# Editing a nanobody against a Clostridiales N-acetyltransferase

The surface this nanobody covers, on an N-acetyltransferase from a Clostridiales bacterium, is a stretch of beta strands and neighbouring loops. Acidic and polar side chains lie there among a few hydrophobic ones.

Target sequence: MDEVSIEFKGNKSVAFVGDSEIGVCEFNVLDGKWIIVHTEVNSNYRGSGIAKKLLDRVVAEARNKNIKIIPKCEYAIKVMVGKNEYSDVIE

Starting nanobody: EVQLVESGGGLVQAGDSLRLSCTASGRTSFLDTMAWFRQAPGKEREFVSVIDTRDGSTDYADSVRGRFSISADSAKNTVYLQMNSLKPEDTAVYYCAVSGFSGSYIRSRRRSGVHWGQGTQVTVSS

Here is the predicted structure of the unmutated complex.
């Protein structure tokens, strides 16, 4: 077990093991901005850095599209707010 | 892959009880959540009940609260729905659902990562 792959799927990034989804970082679109509303990783895969990979996949897409992010879920707030790494993409 | 086998549906009279069961097999090690949804003809699939397989916590749609009871046997990867005091408006196809995501996530209409059973018909006559 097992390679984890991360895919961007419209309004979310999703982590897969095989065909099973084991993690997600999801956003809503409001006034051209992305509001990160949910981040979740399956209990068997926590502590493996997957939540950060999911978030960073959303961030990468937003940077590519020149879109600003508003972190609203607890994980995204903790990781992004007040951090130089994300200062270019946070509203 | 996850495979689901449902049973227990049928035709009953108002006030009767039924018990549904659903067993998951295959790649099941990361199924944190088991649930039931239902779909009446011409309507959208709606949430019925959910159980968190890690701590046993449960939730229910308001329309069934107090009448339906969800339980699970984690060793058998089996979820049950005890349906008491059935009403004609409970008539629907009942779908077993399992997921590696939380119950609150799969209850939302934006949900993905849910494996669905084929459904079992429950018909409640008056």
């Amino acid at each position: 077990m097992d390679e984890v792959s991360i895919e961007f799927k419209g309004n979310k990034s999703v982590a897969f093991v095989g065909d099973s989804e084991i993690g997600v970082c999801e956003f809503n679109v409001l006034d051209g901005k992305w509001i990160i509303v949910h981040t979740e990783v399956n209990s068997n895969y926590r502590g493996s850095g997957i939540a950060k990979k999911l978030l960073d996949r959303v961030v990468a897409e937003a940077r590519n599209k020149n879109i600003k992010i508003i972190p609203k879920c607890e994980y995204a707030i903790k990781v992004m707010v007040g951090k130089n790494e994300y200062s270019d993409v946070i509203e | 892959e996850v495979q689901l086998v449902e049973s227990g549906g049928g035709l009953v009279q108002a006030g009767d009880s039924l018990r549904l069961s659903c067993t998951a097999s295959g790649r099941t090690s990361f199924l944190d959540t088991m649930a039931w949804f239902r779909q009446a003809p011409g309507k959208e699939r709606e949430f019925v009940s959910v159980i968190d397989t890690r701590d046993g916590s449960t939730d229910y749609a308001d329309s069934v609260r107090g009448r339906f009871s969800i339980s699970a046997d984690s060793a058998k990867n089996t979820v049950y729905l005890q349906m008491n005091s059935l009403k004609p408006e409970d008539t629907a196809v009942y779908y077993c659902a399992v997921s590696g995501f939380s119950g609150s996530y799969i209850r939302s209409r934006r949900r993905s990562g849910v494996h669905w059973g084929q459904g079992t018909q429950v018909t409640v006559s008056s």

Numbering runs sequentially along each chain and follows no antibody scheme. All structures and binding effects here are computed, and none has been measured. Each variant makes one edit to the working design, the best so far, and is compared with it.

## Y105F

What happens when the binder's CDR3 tyrosine loses its hydroxyl?

Prediction: Y105F comes out far behind and is dropped. Y105 lies against the target's V24 and H38 and hydrogen bonds to its E26, whereas the variant cannot be placed reliably on the target. Phenylalanine keeps the ring, so the ring alone appears insufficient.

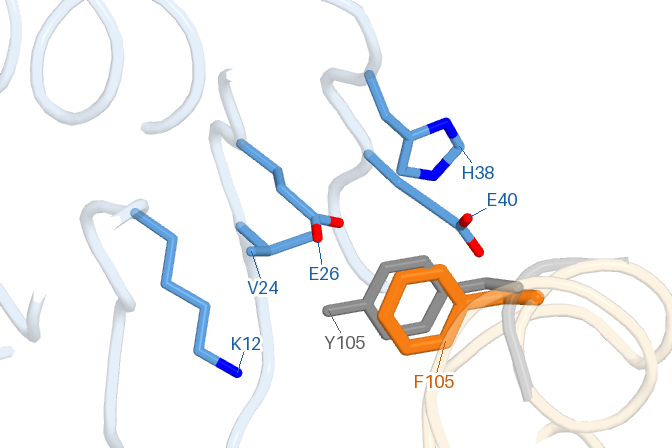
Y105F near target K12, V24, E26, H38 and E40, with the old side chain gray, the new one orange and target residues blue. These views use one predicted model apiece and draw its polar contacts as dashes; the text follows the consensus of the predictions, so the two can differ.

## D52N

How does the binder fare with an amide replacing an acid in CDR2?

Prediction: D52N is predicted to improve binding and becomes the working design. Neither side chain makes lasting contact with the target. A close approach between two positive charges, binder R54 and target R46, disappears. That relief may contribute, as may removing a negative charge near an acidic surface.

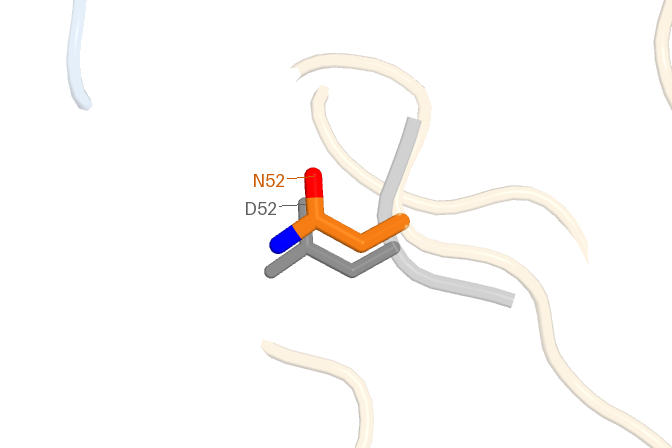
D52N, with no target residue near enough to draw.

## G113R

What follows when a glycine late in CDR3 becomes arginine?

Prediction: G113R brings a large predicted loss and is discarded. The glycine's backbone hydrogen bond to target E21 gives way to side-chain packing and a salt bridge with the same residue. However, the arginine also sits near the target's positive K12, and CDR1 rearranges its bonds to the target loop at N42 to N44. Repulsion and the lost backbone bond plausibly outweigh the new charge pair.

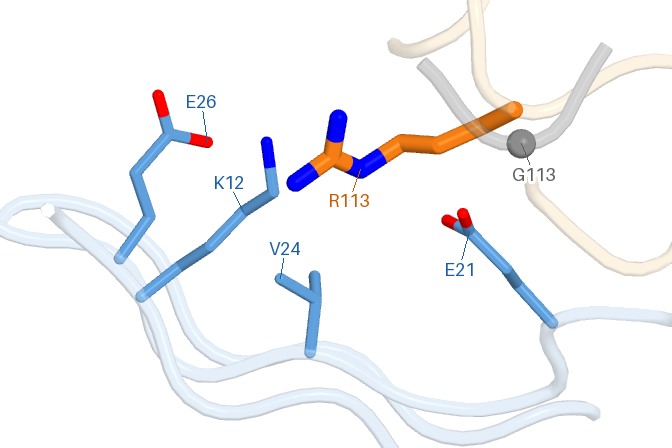
G113R with target K12, E21, V24 and E26.

## S102N

Does it matter if this CDR3 serine becomes asparagine?

Prediction: With S102N, predicted affinity falls, so serine stays. Both residues hydrogen bond to target E40 through backbone and side chain. Elsewhere, binder D32 loses its bond to target N42, while binder R54 comes to rest against target S43. The larger amide may fit less comfortably, but the local contacts do not explain the loss.

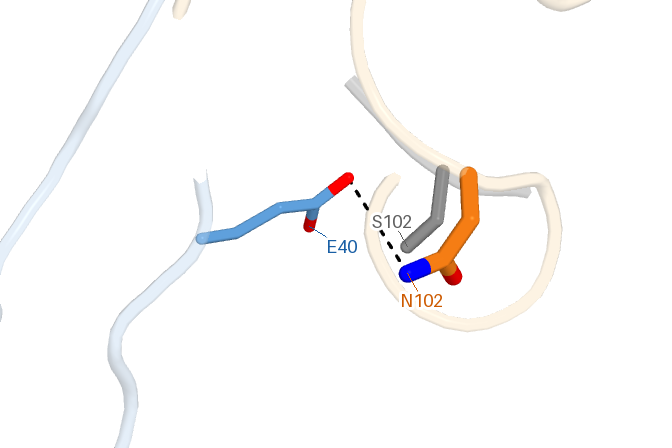
S102N beside target E40.

## F101Q

What is the effect of trading this CDR3 phenylalanine for glutamine?

Prediction: F101Q is expected to be a much weaker binder and is set aside. F101 spreads across the target strand from E21 through I22 and G23 to V24, and also touches E40. With glutamine, no dependable bound arrangement emerges. Target G23 has no side chain, which probably leaves a flat patch better covered by a ring than by a flexible polar group.

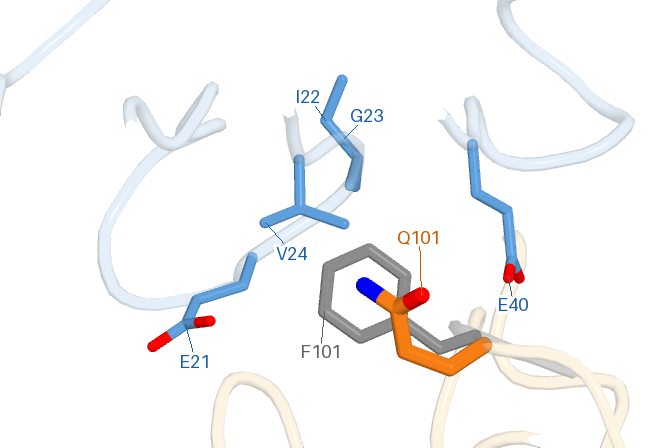
F101Q laid onto the working design's pose, with target E21, I22, G23, V24 and E40.

## D32E

How does lengthening this CDR1 acid by one carbon play out?

Prediction: D32E leaves predicted binding about level, and aspartate is retained. D32 hydrogen bonds to target N42 and S43, including the S43 backbone, and glutamate keeps only the bond to that backbone. Binder F30 also loses touch with target I22, and binder G113 with target E21, while binder R54 meets target S43. The exact bonding pattern here seems negotiable.

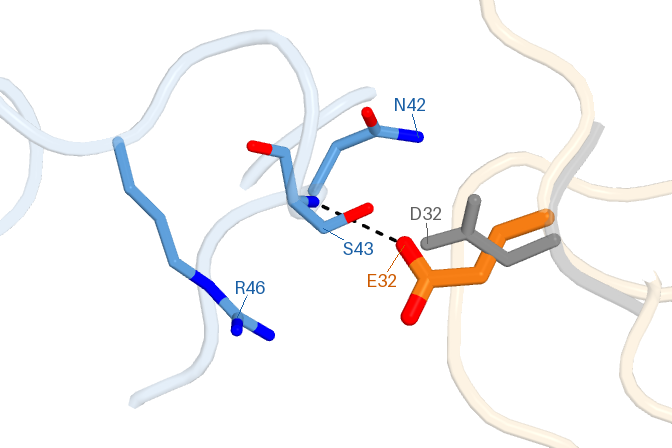
D32E with target N42, S43 and R46.

## F30L

What does leucine do in place of the CDR1 phenylalanine?

Prediction: F30L comes out behind and is not kept. F30 rests against target S20 and I22. Leucine preserves the backbone hydrogen bond to target N42 but leans toward N44 and Y45 instead, and binder S29 and D32 lose bonds to that target loop. Hydrophobicity alone seems not to replace the ring's breadth.

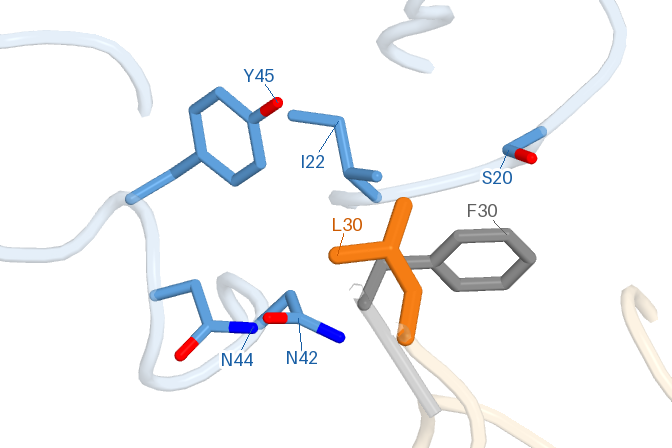
F30L with target S20, I22, N42, N44 and Y45.

## R110H

What changes when histidine replaces this CDR3 arginine?

Prediction: R110H makes little difference to predicted affinity, so the working design stands. In that design, R110 lies against target E26, forms a salt bridge with it and hydrogen bonds to target N28. The shorter, mostly neutral histidine holds no steady contact. The arginine's interactions may be worth little because water competes for them.

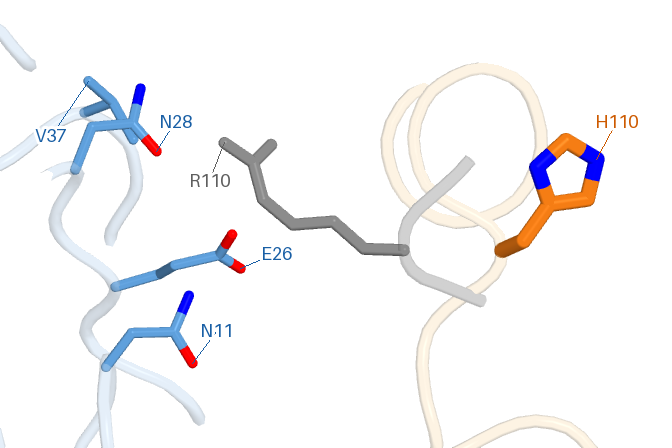
R110H with target N11, E26, N28 and V37.

## F30R

How does the binder respond to arginine at CDR1 position 30?

Prediction: F30R is predicted to impair binding severely and is dropped. Phenylalanine contacts target S20 and I22 and bonds through its backbone to N42, but the arginine variant has no convincing docked position. A flexible, charged side chain is probably a poor cover for this partly hydrophobic patch, even with acidic target residues nearby.

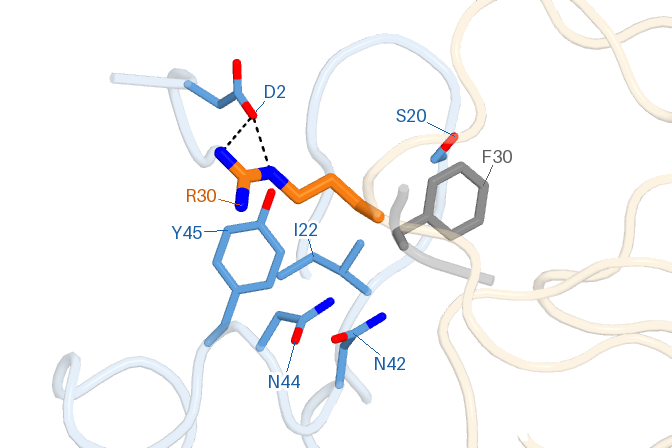
F30R with target D2, S20, I22, N42, N44 and Y45.

## G103K

What comes of putting lysine at this CDR3 glycine?

Prediction: G103K gives a predicted gain and joins D52N in the working design. Neither residue at 103 touches the target consistently. Elsewhere, binder F30 gains contact with target N44, and binder H115 with target D19. Binder D32 switches its bonding from target N42 and the S43 backbone to N44, while binder S29 loses its bond to N44. Lysine may restrain the loop or add attraction to the acidic surface, though the contacts establish neither explanation.

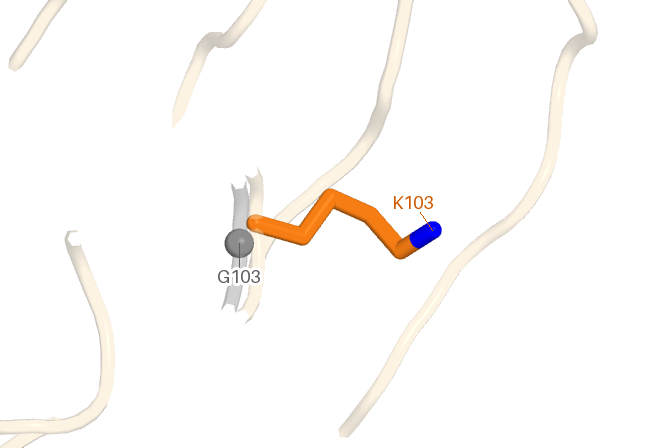
G103K, with no target residue close enough to appear.

## F30N

What results from a small amide at CDR1 position 30?

Prediction: F30N is expected to be a weaker binder, and phenylalanine remains. By now F30 touches target V17, S20, I22, N44 and Y45. Asparagine keeps contact with I22 and Y45, holds the backbone bond to N42 and adds hydrogen bonds to N44 and Y45, but leaves V17 and S20. Binder R27 also loses its salt bridge to target D2, and binder Y105 its bond to target E26. The new polar bonds apparently cannot make up for the ring.

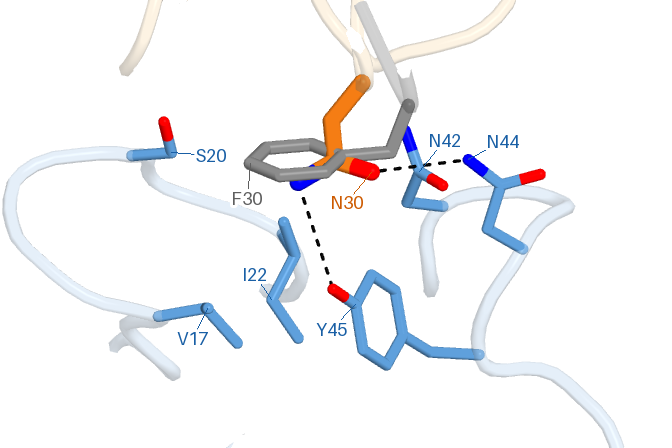
F30N with target V17, S20, I22, N42, N44 and Y45.

## I106V

Does shortening this CDR3 isoleucine to valine have an effect?

Prediction: Predicted affinity holds roughly steady with I106V, which is not carried forward. Neither side chain has a persistent partner on the target. Hydrogen bonds appear from the backbone of binder V2 to target D19 and from binder R54 to target N44, without evident benefit. A conservative edit away from direct contact seems to be tolerated.

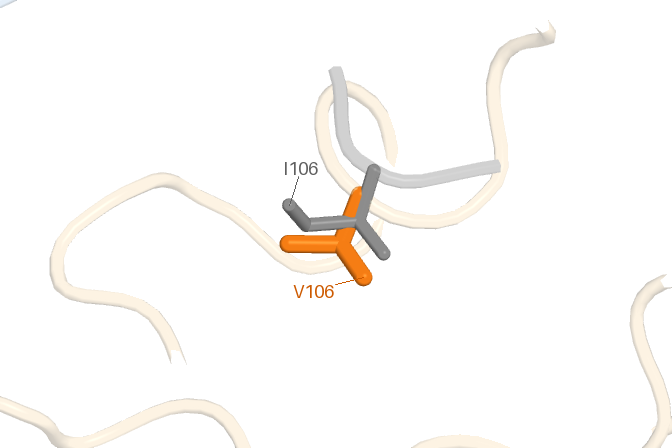
I106V, with no target residue within drawing range.

## D32I

How does a branched hydrocarbon perform at CDR1 position 32?

Prediction: With D32I, predicted affinity falls sharply, and the edit is discarded. Aspartate hydrogen bonds to target N44, whereas isoleucine only grazes N42 and S43. Binder F30 also loses contact with target V17, N44 and Y45, although binder S29 and R54 gain bonds to N44. Since glutamate was tolerated, position 32 probably needs a group that can hydrogen bond to this loop, which may also help seat F30.

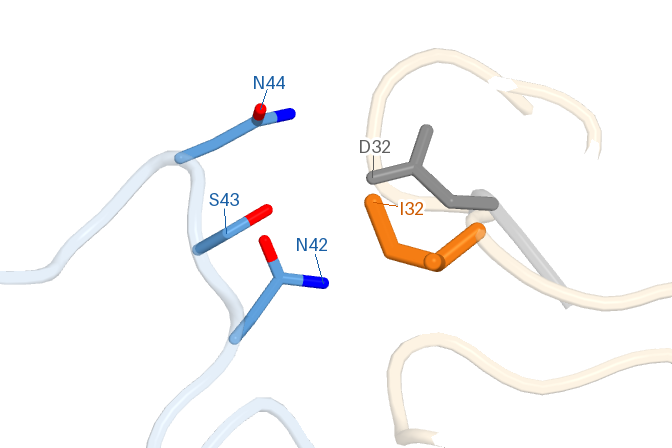
D32I with target N42, S43 and N44.

## Y105D

What happens with aspartate in place of the CDR3 tyrosine?

Prediction: Y105D is a large predicted loss and goes no further. Tyrosine covers target V24 and H38 while bonding to E26, but the variant finds no reliable binding arrangement. Aspartate removes the ring and would bring negative charge near target E26 and E40, both likely liabilities.

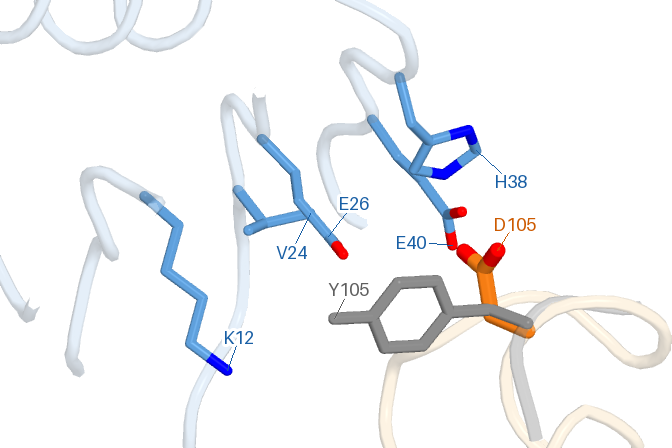
Y105D laid onto the working design's pose, with target K12, V24, E26, H38 and E40.

## F30S

Where does serine at CDR1 position 30 leave the binder?

Prediction: F30S lands far behind in the prediction and is dropped. The ring spans the target from V17, S20 and I22 to N44 and Y45, and with serine the complex cannot be modelled with confidence. Serine is probably too small to fill the space. Together with leucine, arginine and asparagine, it points to a preference for a broad aromatic side chain.

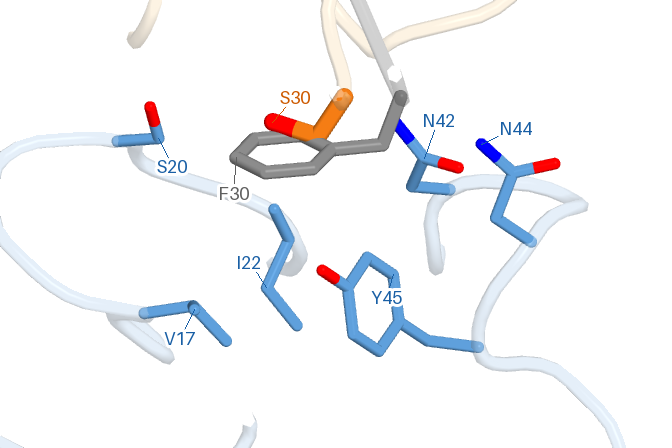
F30S with target V17, S20, I22, N42, N44 and Y45.

## G100H

What is the result of giving CDR3 position 100 a histidine side chain?

Prediction: G100H is predicted to impair binding, so glycine stays. Histidine keeps glycine's backbone hydrogen bond to target N42, touches target S20 and bonds to the backbone of E21. Meanwhile, binder F30 and D32 shift from target N44 to N42, and binder R27 loses its salt bridge with target D2. The added bulk may displace CDR1 at a cost greater than the new contacts repay.

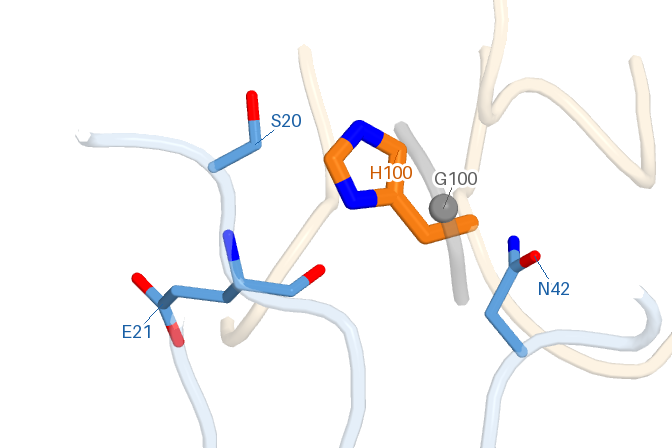
G100H with target S20, E21 and N42.

## S112T

How does an extra methyl group on this CDR3 serine affect binding?

Prediction: S112T comes out behind, and serine is kept. S112 hydrogen bonds to target K12, whereas threonine presses against K12, V14 and V24 without that bond. In CDR1, binder R27 swaps target D2 for D19, and binder F30 and D32 lose contact with target N44. The methyl may turn the hydroxyl away and nudge the binder's position.

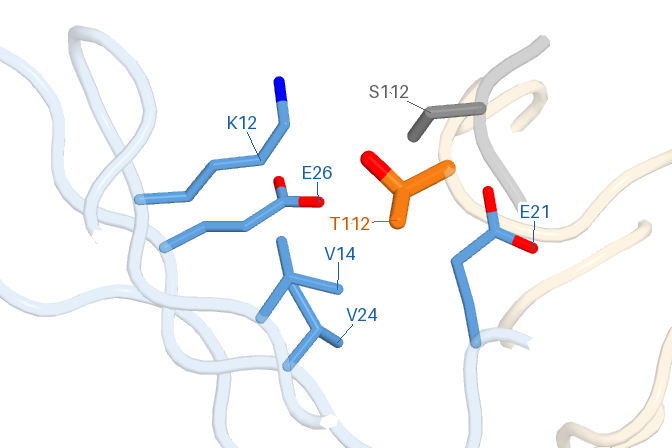
S112T with target K12, V14, E21, V24 and E26.

## Y105N

What does a neutral amide do at CDR3 position 105?

Prediction: Y105N is expected to bind much more weakly and is not adopted. Asparagine hydrogen bonds to target H38 and E40, but gives up tyrosine's packing against V24 and H38 and its bond to E26. Read alongside phenylalanine and aspartate, this suggests the site needs the ring and the distant hydroxyl together.

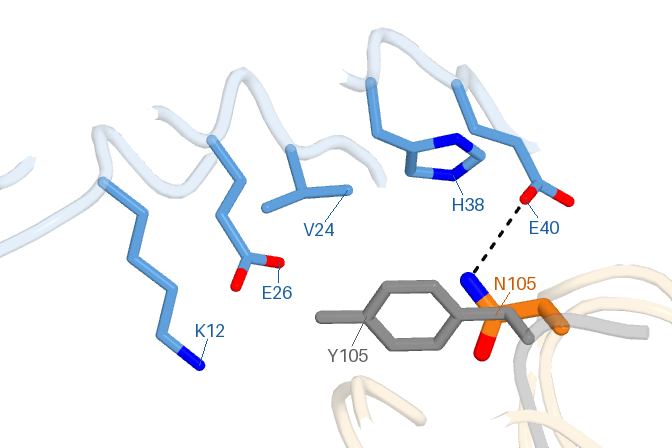
Y105N with target K12, V24, E26, H38 and E40.

## The resulting design and what the target favors

The best design carries D52N and G103K. It comes out far ahead of the starting nanobody in the prediction, with moderate confidence in the modelled interface.

Final nanobody: EVQLVESGGGLVQAGDSLRLSCTASGRTSFLDTMAWFRQAPGKEREFVSVINTRDGSTDYADSVRGRFSISADSAKNTVYLQMNSLKPEDTAVYYCAVSGFSKSYIRSRRRSGVHWGQGTQVTVSS

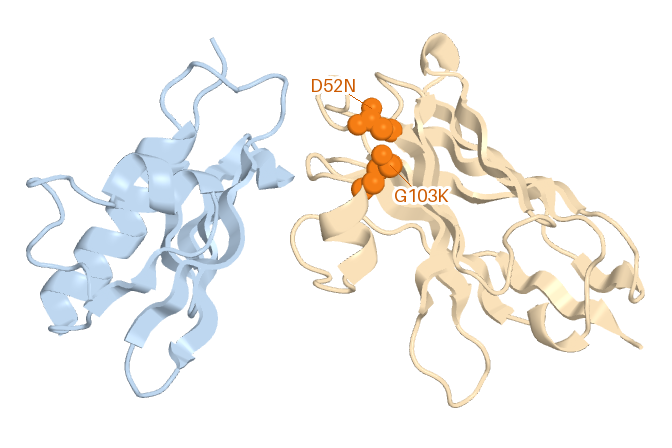
The whole final complex, with the target pale blue, the binder pale orange and side chains that differ from the start as orange spheres.

The predictions favor an interface carried by aromatic binder residues. F30 covers the patch between target V17, I22 and Y45, F101 lies across the strand from E21 to V24, and Y105 pairs a ring against V24 and H38 with a hydroxyl reaching E26.

Around these, they favor small residues: glycine at binder positions 100 and 113, and serine at 102 and 112, facing target E40 and K12. Position 32 suits a hydrogen-bonding side chain, with either acid serving, while 106 and 110 tolerate the edits tried. Both predicted gains make the binder's charge more positive at positions outside direct contact, which may suit this acidic surface.

The edits to avoid, by these predictions, are replacing the aromatic residues, removing the Y105 hydroxyl, making position 32 hydrophobic, enlarging the small contact residues and placing positive charge beside target K12.